A binder for this YqcC-like domain-containing protein from Idiomarinaceae faced a mixed chemical problem. The site combined nonpolar side chains on helices with loops bearing prolines and exposed polar groups. Covering nonpolar surface is generally favorable, but a polar group that loses its water needs a new hydrogen-bonding partner.

Target sequence: MLLEELETHLKAQKLWDDSMPEPSRLMSTQPFASDTLEFHQWVQFIMIPSLRQCVEQQNPLPNKIAVSPMAVEMWKGRLKEHRQVILVLKAIDELLDGHHGRH

Starting binder: PSELLRRVQEYAERFAKEADPDLSINVMVSEELVVFFIDYKGVVYIHALPREAVEEMIYGGGGDPYEALAKVLYKIYKGIAAQ

A model of the two together, with the target as the first chain:
């Protein structure tokens, strides 16, 4: 639901790549792969599939991922351009934060 | 659960216990990725590595599998702790 909304807004803003990044770019050890990936690539190829798999397999969802503050930092100077994506990321952060103790 | 998941989960738990009392790690494996859900002081970071790269660390025969994975996890942990 929110993940589908996120994907829709990413595509509308042309922040949805056709193919997965080169495997070497996935070898980053930095949070959010910030040195090797654009932030939307991390969202598209790492965050969204990981959270979908948790739901599909009934695995515990993470209880606090704080992804919207990272989006604000990575897109500062362009916040108006990416507003809808940032708002959905904030909604996801708030939903997961309120989900604590559920696994 | 796959053999890869079992071994990576075991190694990640051992690493976290030895590295920091505020650190815990849960692992998920997909077709293309090994995903680490890293809880540090109540905030969870989602970190993924290519599945093939992790398989090389674990089954590649080039050294101690735990040491290979722990080196990578340590760098990831340092990046998180520096936040």
């Amino acid at each position: 639901m929110l993940l589908e909304e996120l994907e829709t807004h990413l595509k509308a803003q042309k922040l949805w790549d056709d193919s997965m990044p080169e495997p070497s770019r996935l070898m980053s050890t930095q949070p959010f792969a910030s040195d090797t990936l654009e932030f939307h690539q991390w969202v598209q190829f790492i965050m969204i599939p990981s959270l979908r798999q948790c739901v599909e397999q009934q695995n515990p969802l993470p209880n606090k991922i704080a992804v919207s503050p990272m989006a604000v930092e990575m897109w500062k100077g362009r916040l108006k351009e990416h507003r809808q994506v940032i708002l959905v990321l904030k909604a996801i952060d708030e939903l997961l934060d309120g989900h604590h103790g559920r696994h | 659960p796959s053999e890869l998941l079992r071994r990576v989960q075991e190694y990640a738990e051992r690493f976290a216990k030895e590295a920091d009392p505020d650190l815990s790690i849960n692992v998920m494996v997909s077709e293309e990725l090994v995903v680490f859900f890293i809880d540090y002081k109540g905030v969870v970071y989602i970190h993924a590595l290519p599945r093939e790269a992790v398989e090389e660390m674990i089954y590649g025969g080039g050294g101690d599998p735990y040491e290979a994975l722990a080196k990578v996890l340590y760098k990831i942990y340092k990046g998180i702790a520096a936040q």

The binder, an 83-residue miniprotein, met the site with three strands and parts of two helices. All edits were made in the binder. Every structure and effect described here came from computer prediction rather than measurement.

## Step 1: Position 30

Changing serine 30 to alanine was predicted to be harmless. This loop residue only grazed the target's Gln53, with or without its hydroxyl, which suggested that the hydroxyl contributed little. The starting sequence remained the best design so far.

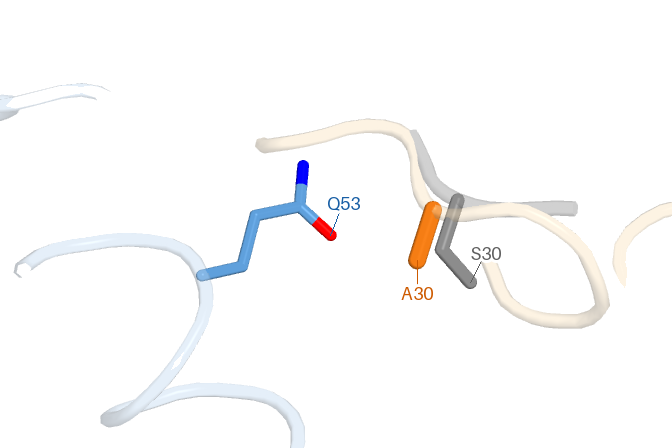
Serine 30 to alanine beside the target's Gln53, with the old side chain gray, the new one orange and target residues blue. The close-ups each come from a single predicted structure, whose polar contacts are dashed; the text goes by what most predictions agree on, which may be fewer bonds.

## Step 2: Positions 5 and 79

Two edits, leucine 5 to glycine and glycine 79 to asparagine, gave a better predicted binder, and both were carried forward. Position 5, in the first helix, had no stable target contact in either form. In the third helix, Gly79 had barely reached the target's Pro31, whereas asparagine hydrogen-bonded to both the backbone and side chain of Thr29 and lay against Gln30. An amide can donate and accept hydrogen bonds, making it the likelier contributor, though it was not tested alone.

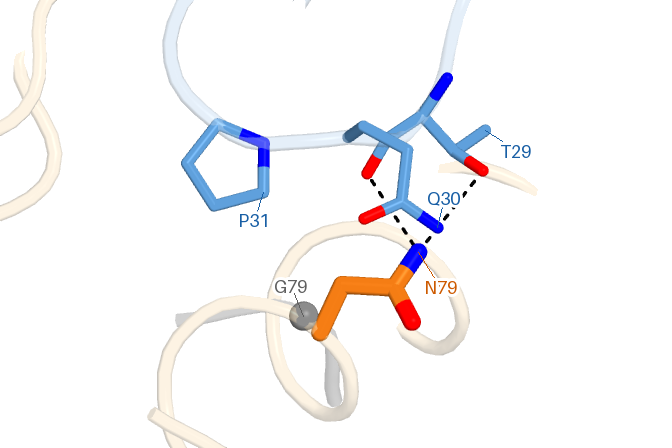
Glycine 79 to asparagine, with the target's Thr29, Gln30 and Pro31.

## Step 3: Positions 44 and 79

Valine 44 to alanine, with asparagine 79 to serine, was expected to reduce affinity sharply. In the third strand, alanine kept the backbone hydrogen bond to the target's Lys64 but lost valine's packing on Pro62. Serine still bonded to the target's Thr29 backbone, but traded the second Thr29 bond for one to Gln30. The binder's Tyr45 also left the target's Pro31 and Phe32. Either shortened side chain could have been responsible.

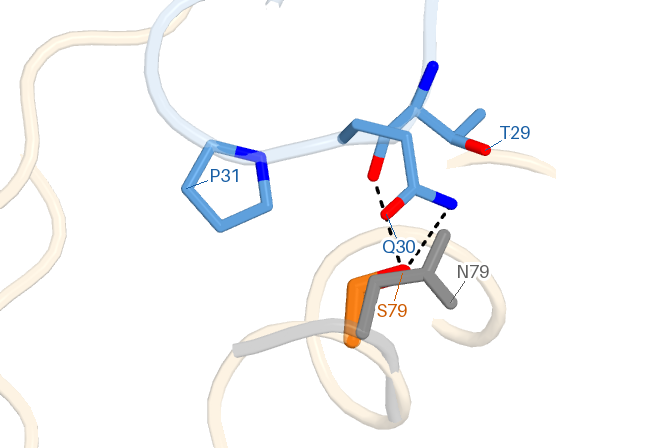
Asparagine 79 to serine, with the target's Thr29, Gln30 and Pro31.

## Step 4: Positions 28, 29 and 33

A poorer predicted binder came from methionine 28 to serine, valine 29 to asparagine and leucine 33 to isoleucine. Met28, in the first strand, had covered the target's Ser50, Gln53 and Cys54; serine offered only a hydrogen bond to Gln53. Position 29 kept its backbone bond to that residue, while Ile33 loosened the second strand's contact with the target's Met20. Lost packing was a plausible cause.

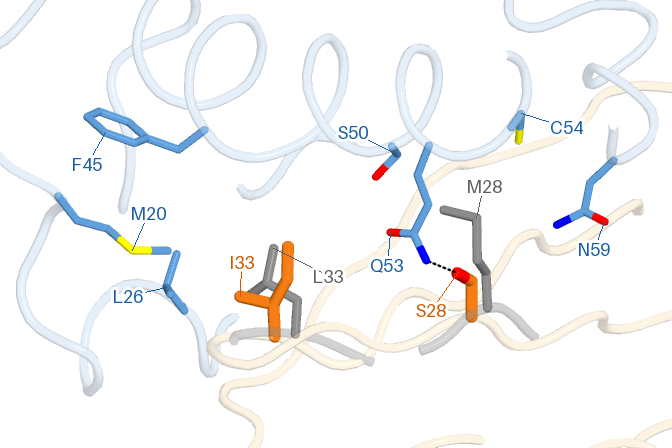
Methionine 28 to serine and leucine 33 to isoleucine, near target residues including Met20, Ser50, Gln53 and Cys54.

## Step 5: Position 49

On its own, leucine 49 to serine was predicted to be very harmful. Leucine, in the third strand, had rested on the target's Met27, but serine merely brushed Leu26. The binder's His47 also stopped packing on the target's Thr29. A small hydroxyl group was probably a poor substitute for hydrocarbon beside this nonpolar patch.

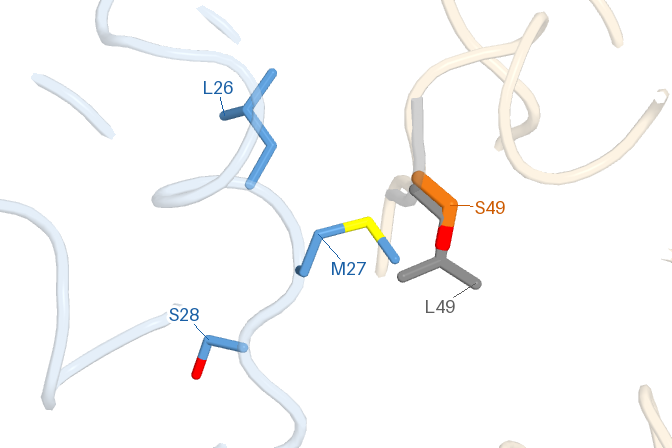
Leucine 49 to serine, with the target's Leu26, Met27 and Ser28.

## Step 6: Positions 30, 42 and 76

Serine 30 to tyrosine, glycine 42 to glutamate and isoleucine 76 to leucine were together predicted to be harmless, and were not kept. Tyrosine packed on the target's Pro49 and Gln53, position 42 remained marginal to Lys64, and Leu76 shifted from the target's Thr29 to Pro31. Elsewhere, the binder's Val29 lost its backbone bond and its Ile46 gained one. Gains and losses may have cancelled.

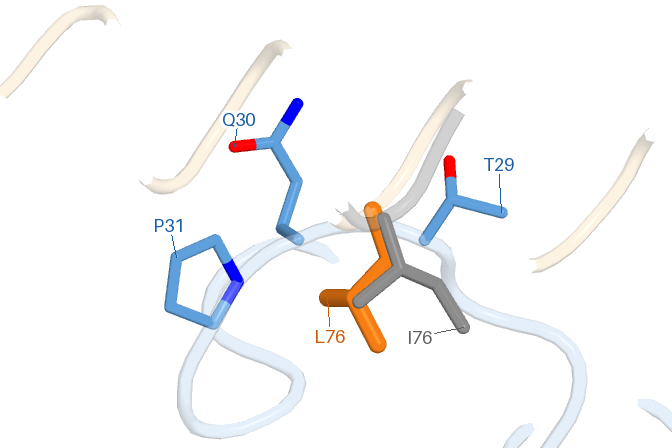
Isoleucine 76 to leucine, with the target's Thr29, Gln30 and Pro31.

## Step 7: Positions 28 and 30

Pairing methionine 28 to glutamine with serine 30 to threonine was expected to reduce affinity. Glutamine still packed on the target's Ser50 and Gln53 and added a hydrogen bond to the Ser50 backbone, but missed Cys54. Threonine, like serine, hardly met the target. Since position 30 had tolerated other edits, replacing methionine's nonpolar thioether with an amide seemed the likelier cost.

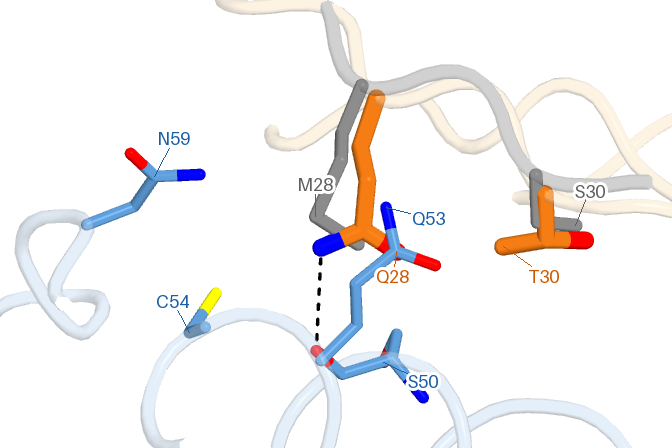
Methionine 28 to glutamine and serine 30 to threonine, with the target's Ser50, Gln53, Cys54 and Asn59.

## Step 8: Positions 28, 46 and 80

The combination of methionine 28 to glutamine, isoleucine 46 to valine and isoleucine 80 to leucine was a poorer predicted binder. Glutamine behaved as before. The shorter Val46 lost its packing on the target's Ile65, although its backbone bonded to Trp42, and Leu80 settled against the target's Pro31. These new contacts apparently did not repay the nonpolar ones surrendered.

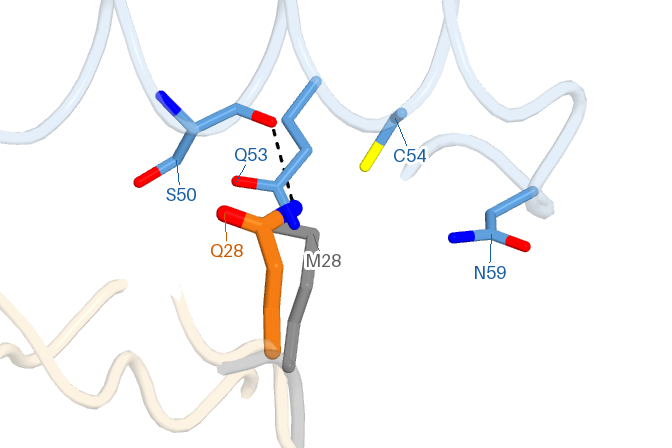
Methionine 28 to glutamine, with the target's Ser50, Gln53, Cys54 and Asn59.

## Step 9: Positions 48, 49 and 80

Alanine 48 to valine, leucine 49 to methionine and isoleucine 80 to arginine were jointly predicted to be very harmful. The original residues had lain against the target's Ile46, against Met27 and near Pro31, respectively. The variant could not be placed reliably on the target, so there were no new contacts to interpret and no single edit to blame.

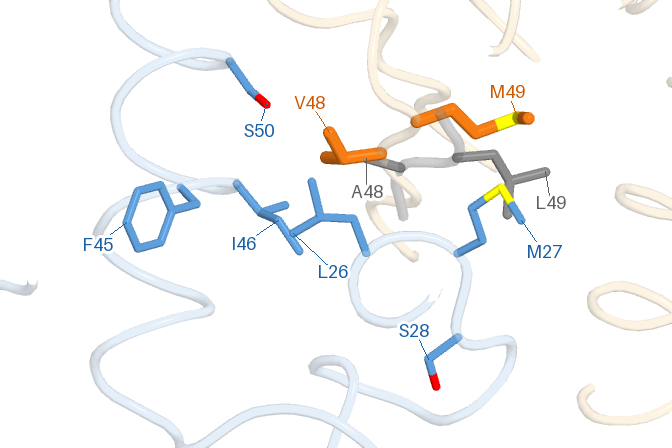
Alanine 48 to valine and leucine 49 to methionine, near target residues including Leu26, Met27, Phe45 and Ile46.

## Step 10: Position 48

Alanine 48 to proline was expected to enhance affinity, and this variant became the best design so far. Both residues packed on the target's Ile46, so the contacts alone did not explain the gain. Proline's compact ring may have fitted more snugly, or held this part of the third strand in a suitable shape.

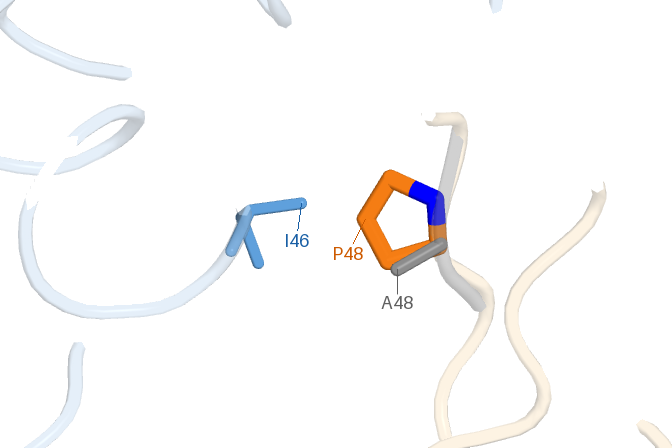
Alanine 48 to proline, with the target's Ile46.

## Step 11: Positions 32, 43 and 72

Glutamate 32 to glutamine, valine 43 to isoleucine and threonine in place of valine 72 were together predicted to be helpful, and all were carried forward. Each stayed peripheral: position 32 near the target's Met20, position 43 near Lys64 and Ala66 (and now Ile65), and position 72 near Thr29. Such faint contacts revealed neither the cause nor which edit mattered.

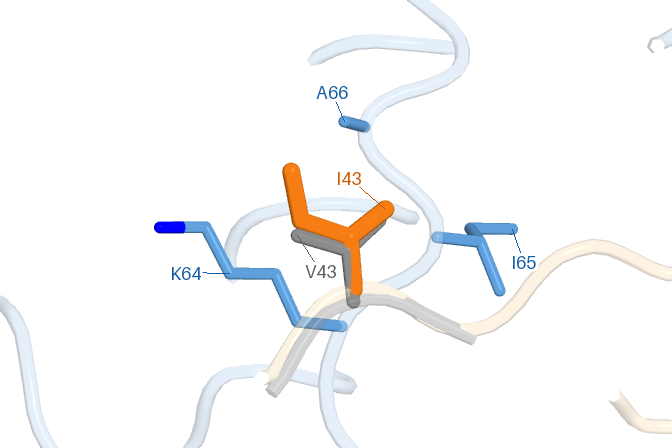
Valine 43 to isoleucine, with the target's Lys64, Ile65 and Ala66.

## Step 12: Positions 35 and 37

With valine 35 to alanine and phenylalanine 37 to isoleucine, the design was a much poorer predicted binder. Both lay in the second strand. Position 35 only skimmed the target's Ser50 either way, but Phe37 had spanned Cys54 and Pro62, and isoleucine made no lasting contact. The ring's reach probably mattered, although the smaller residue at 35 could also have contributed.

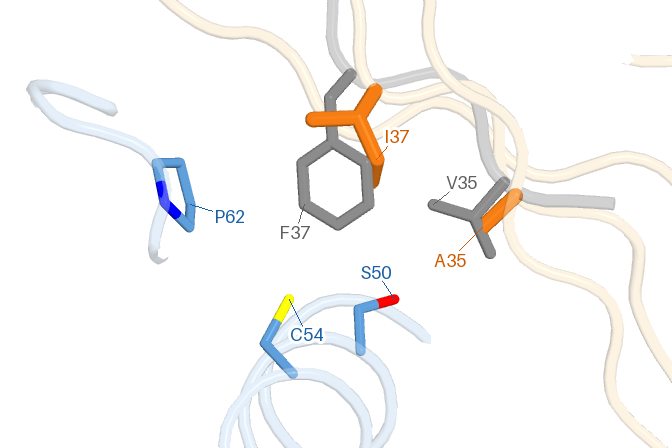
Phenylalanine 37 to isoleucine and valine 35 to alanine, with the target's Ser50, Cys54 and Pro62.

## Step 13: Position 28

Methionine 28 to tyrosine was predicted to be harmful. The ring packed on the target's Asn59 instead of Ser50, Gln53 and Cys54, and the binder's Ile46 lost the target's Ile65. Taken with the serine and glutamine variants, this suggested that a flexible, nonpolar chain followed the target's helix best.

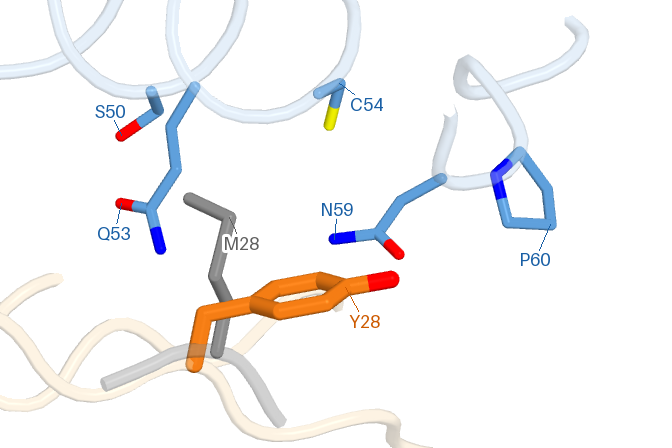
Methionine 28 to tyrosine, near target residues including Ser50, Gln53, Cys54 and Asn59.

## Step 14: Position 48

Proline 48 to leucine was expected to reduce affinity greatly. Proline had sat against the target's Ile46, whereas the leucine variant had no dependable modelled pose. The valine-containing variant had fared similarly, so there may have been room for alanine or proline but not for a branched side chain.

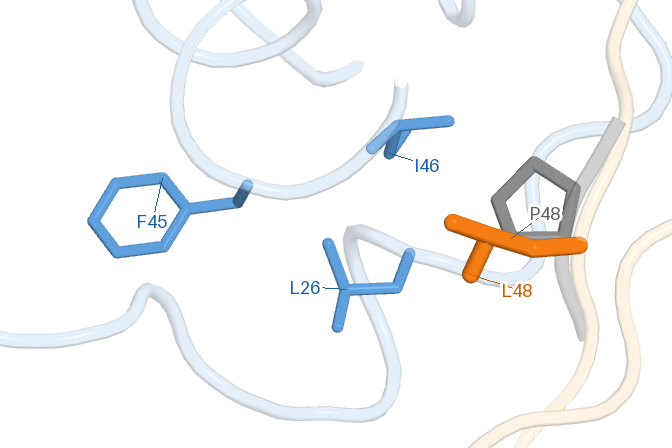
Proline 48 to leucine, with the target's Leu26, Phe45 and Ile46.

## Step 15: Position 79

The single edit asparagine 79 to phenylalanine yielded a far poorer predicted binder. The ring covered the target's Thr29, Gln30 and Pro31, but both hydrogen bonds to Thr29 vanished. It probably buried polar groups without offering them partners, a cost that broader packing could not offset.

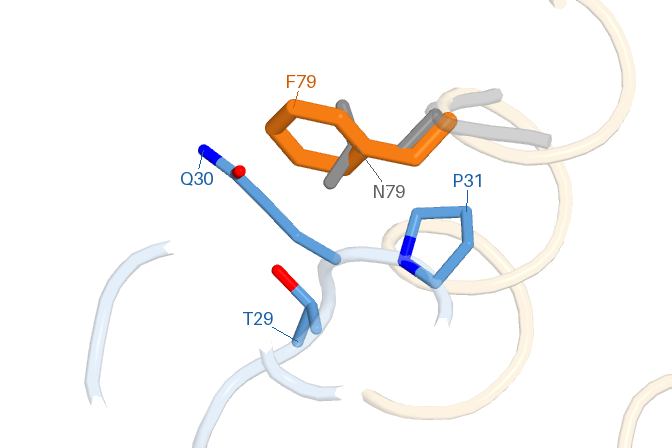
Asparagine 79 to phenylalanine, with the target's Thr29, Gln30 and Pro31.

## Step 16: Positions 50 and 79

Proline 50 to valine, alongside asparagine 79 to threonine, was predicted to be very harmful. Valine retained proline's contacts with the target's Pro23, Leu26 and Met27. Threonine packed on the target's Gln30 and Pro31 but, despite its hydroxyl, formed neither bond to Thr29. This again pointed to asparagine's geometry, though losing proline's rigidity may also have mattered.

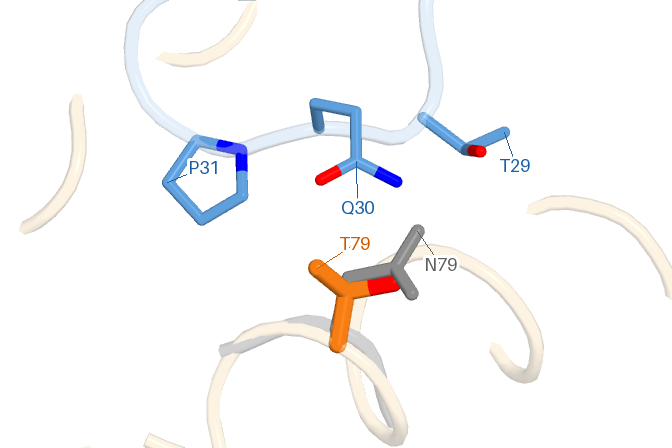
Asparagine 79 to threonine, with the target's Thr29, Gln30 and Pro31.

## Step 17: Position 32

Glutamine 32 to tyrosine was predicted to be harmless and was not retained. Glutamine had scarcely reached the target's Met20, and tyrosine found no regular partner. This loop position seemed to lie largely outside the interface.

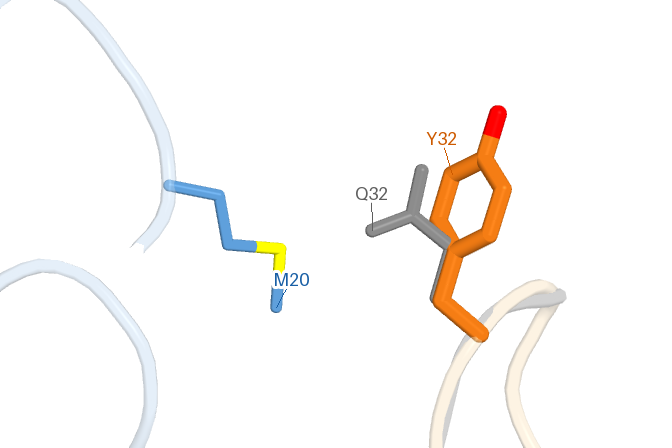
Glutamine 32 to tyrosine, with the target's Met20.

## Step 18: Positions 33, 72 and 75

Leucine 33 to arginine, threonine 72 to isoleucine and lysine 75 to proline were together expected to reduce affinity. Arginine exchanged packing on the target's Met20 for a hydrogen bond to the Phe45 backbone. Ile72 drew away from the target's Thr29, while Pro75 still touched it, and binder contacts with the target's Leu26, Met27 and Ile65 thinned. A charge beside nonpolar surface or a proline within the third helix could each have been costly.

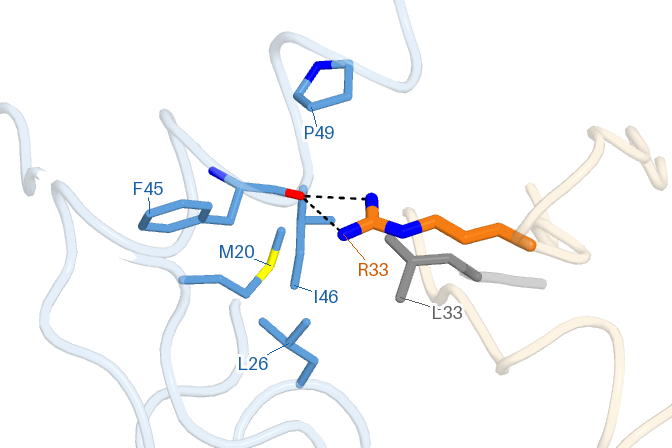
Leucine 33 to arginine, near target residues including Met20, Leu26 and Phe45.

## What the predictions favored

The best design overall came from step 11 and carried Gly5, Gln32, Ile43, Pro48, Thr72 and Asn79. It was a far better predicted binder than the start, with a confidently modelled interface.

Final binder: PSELGRRVQEYAERFAKEADPDLSINVMVSEQLVVFFIDYKGIVYIHPLPREAVEEMIYGGGGDPYEALAKTLYKIYKNIAAQ

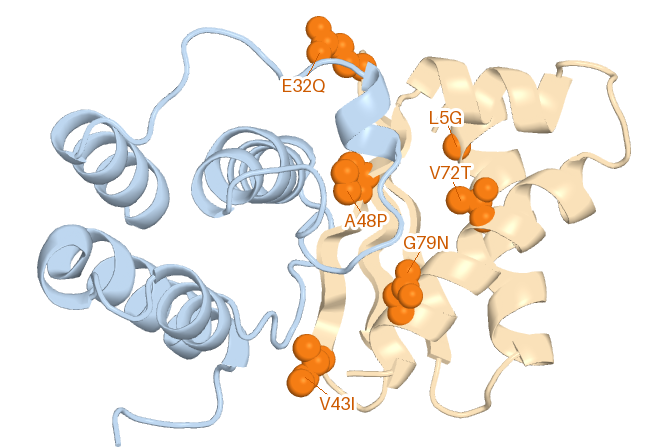
The final complex, with the target pale blue, the binder pale orange and side chains differing from the start as orange spheres.

Single edits gave the clearest guidance. The predictions favored a compact proline at binder position 48 against the target's Ile46, nonpolar leucine at 49 near Leu26 and Met27, flexible methionine at 28 along Ser50, Gln53 and Cys54, and asparagine at 79 to hydrogen-bond with Thr29. Combined edits suggested, less firmly, keeping the binder's Phe37 and Val44 against the target's Pro62, and its Leu33 against the target's Met20. Binder loop positions 30 and 32 appeared tolerant.

The predictions argued against branched bulk at 48, a small polar residue at 49, polar or aromatic replacements at 28, and any exchange of the amide at 79 for packing alone.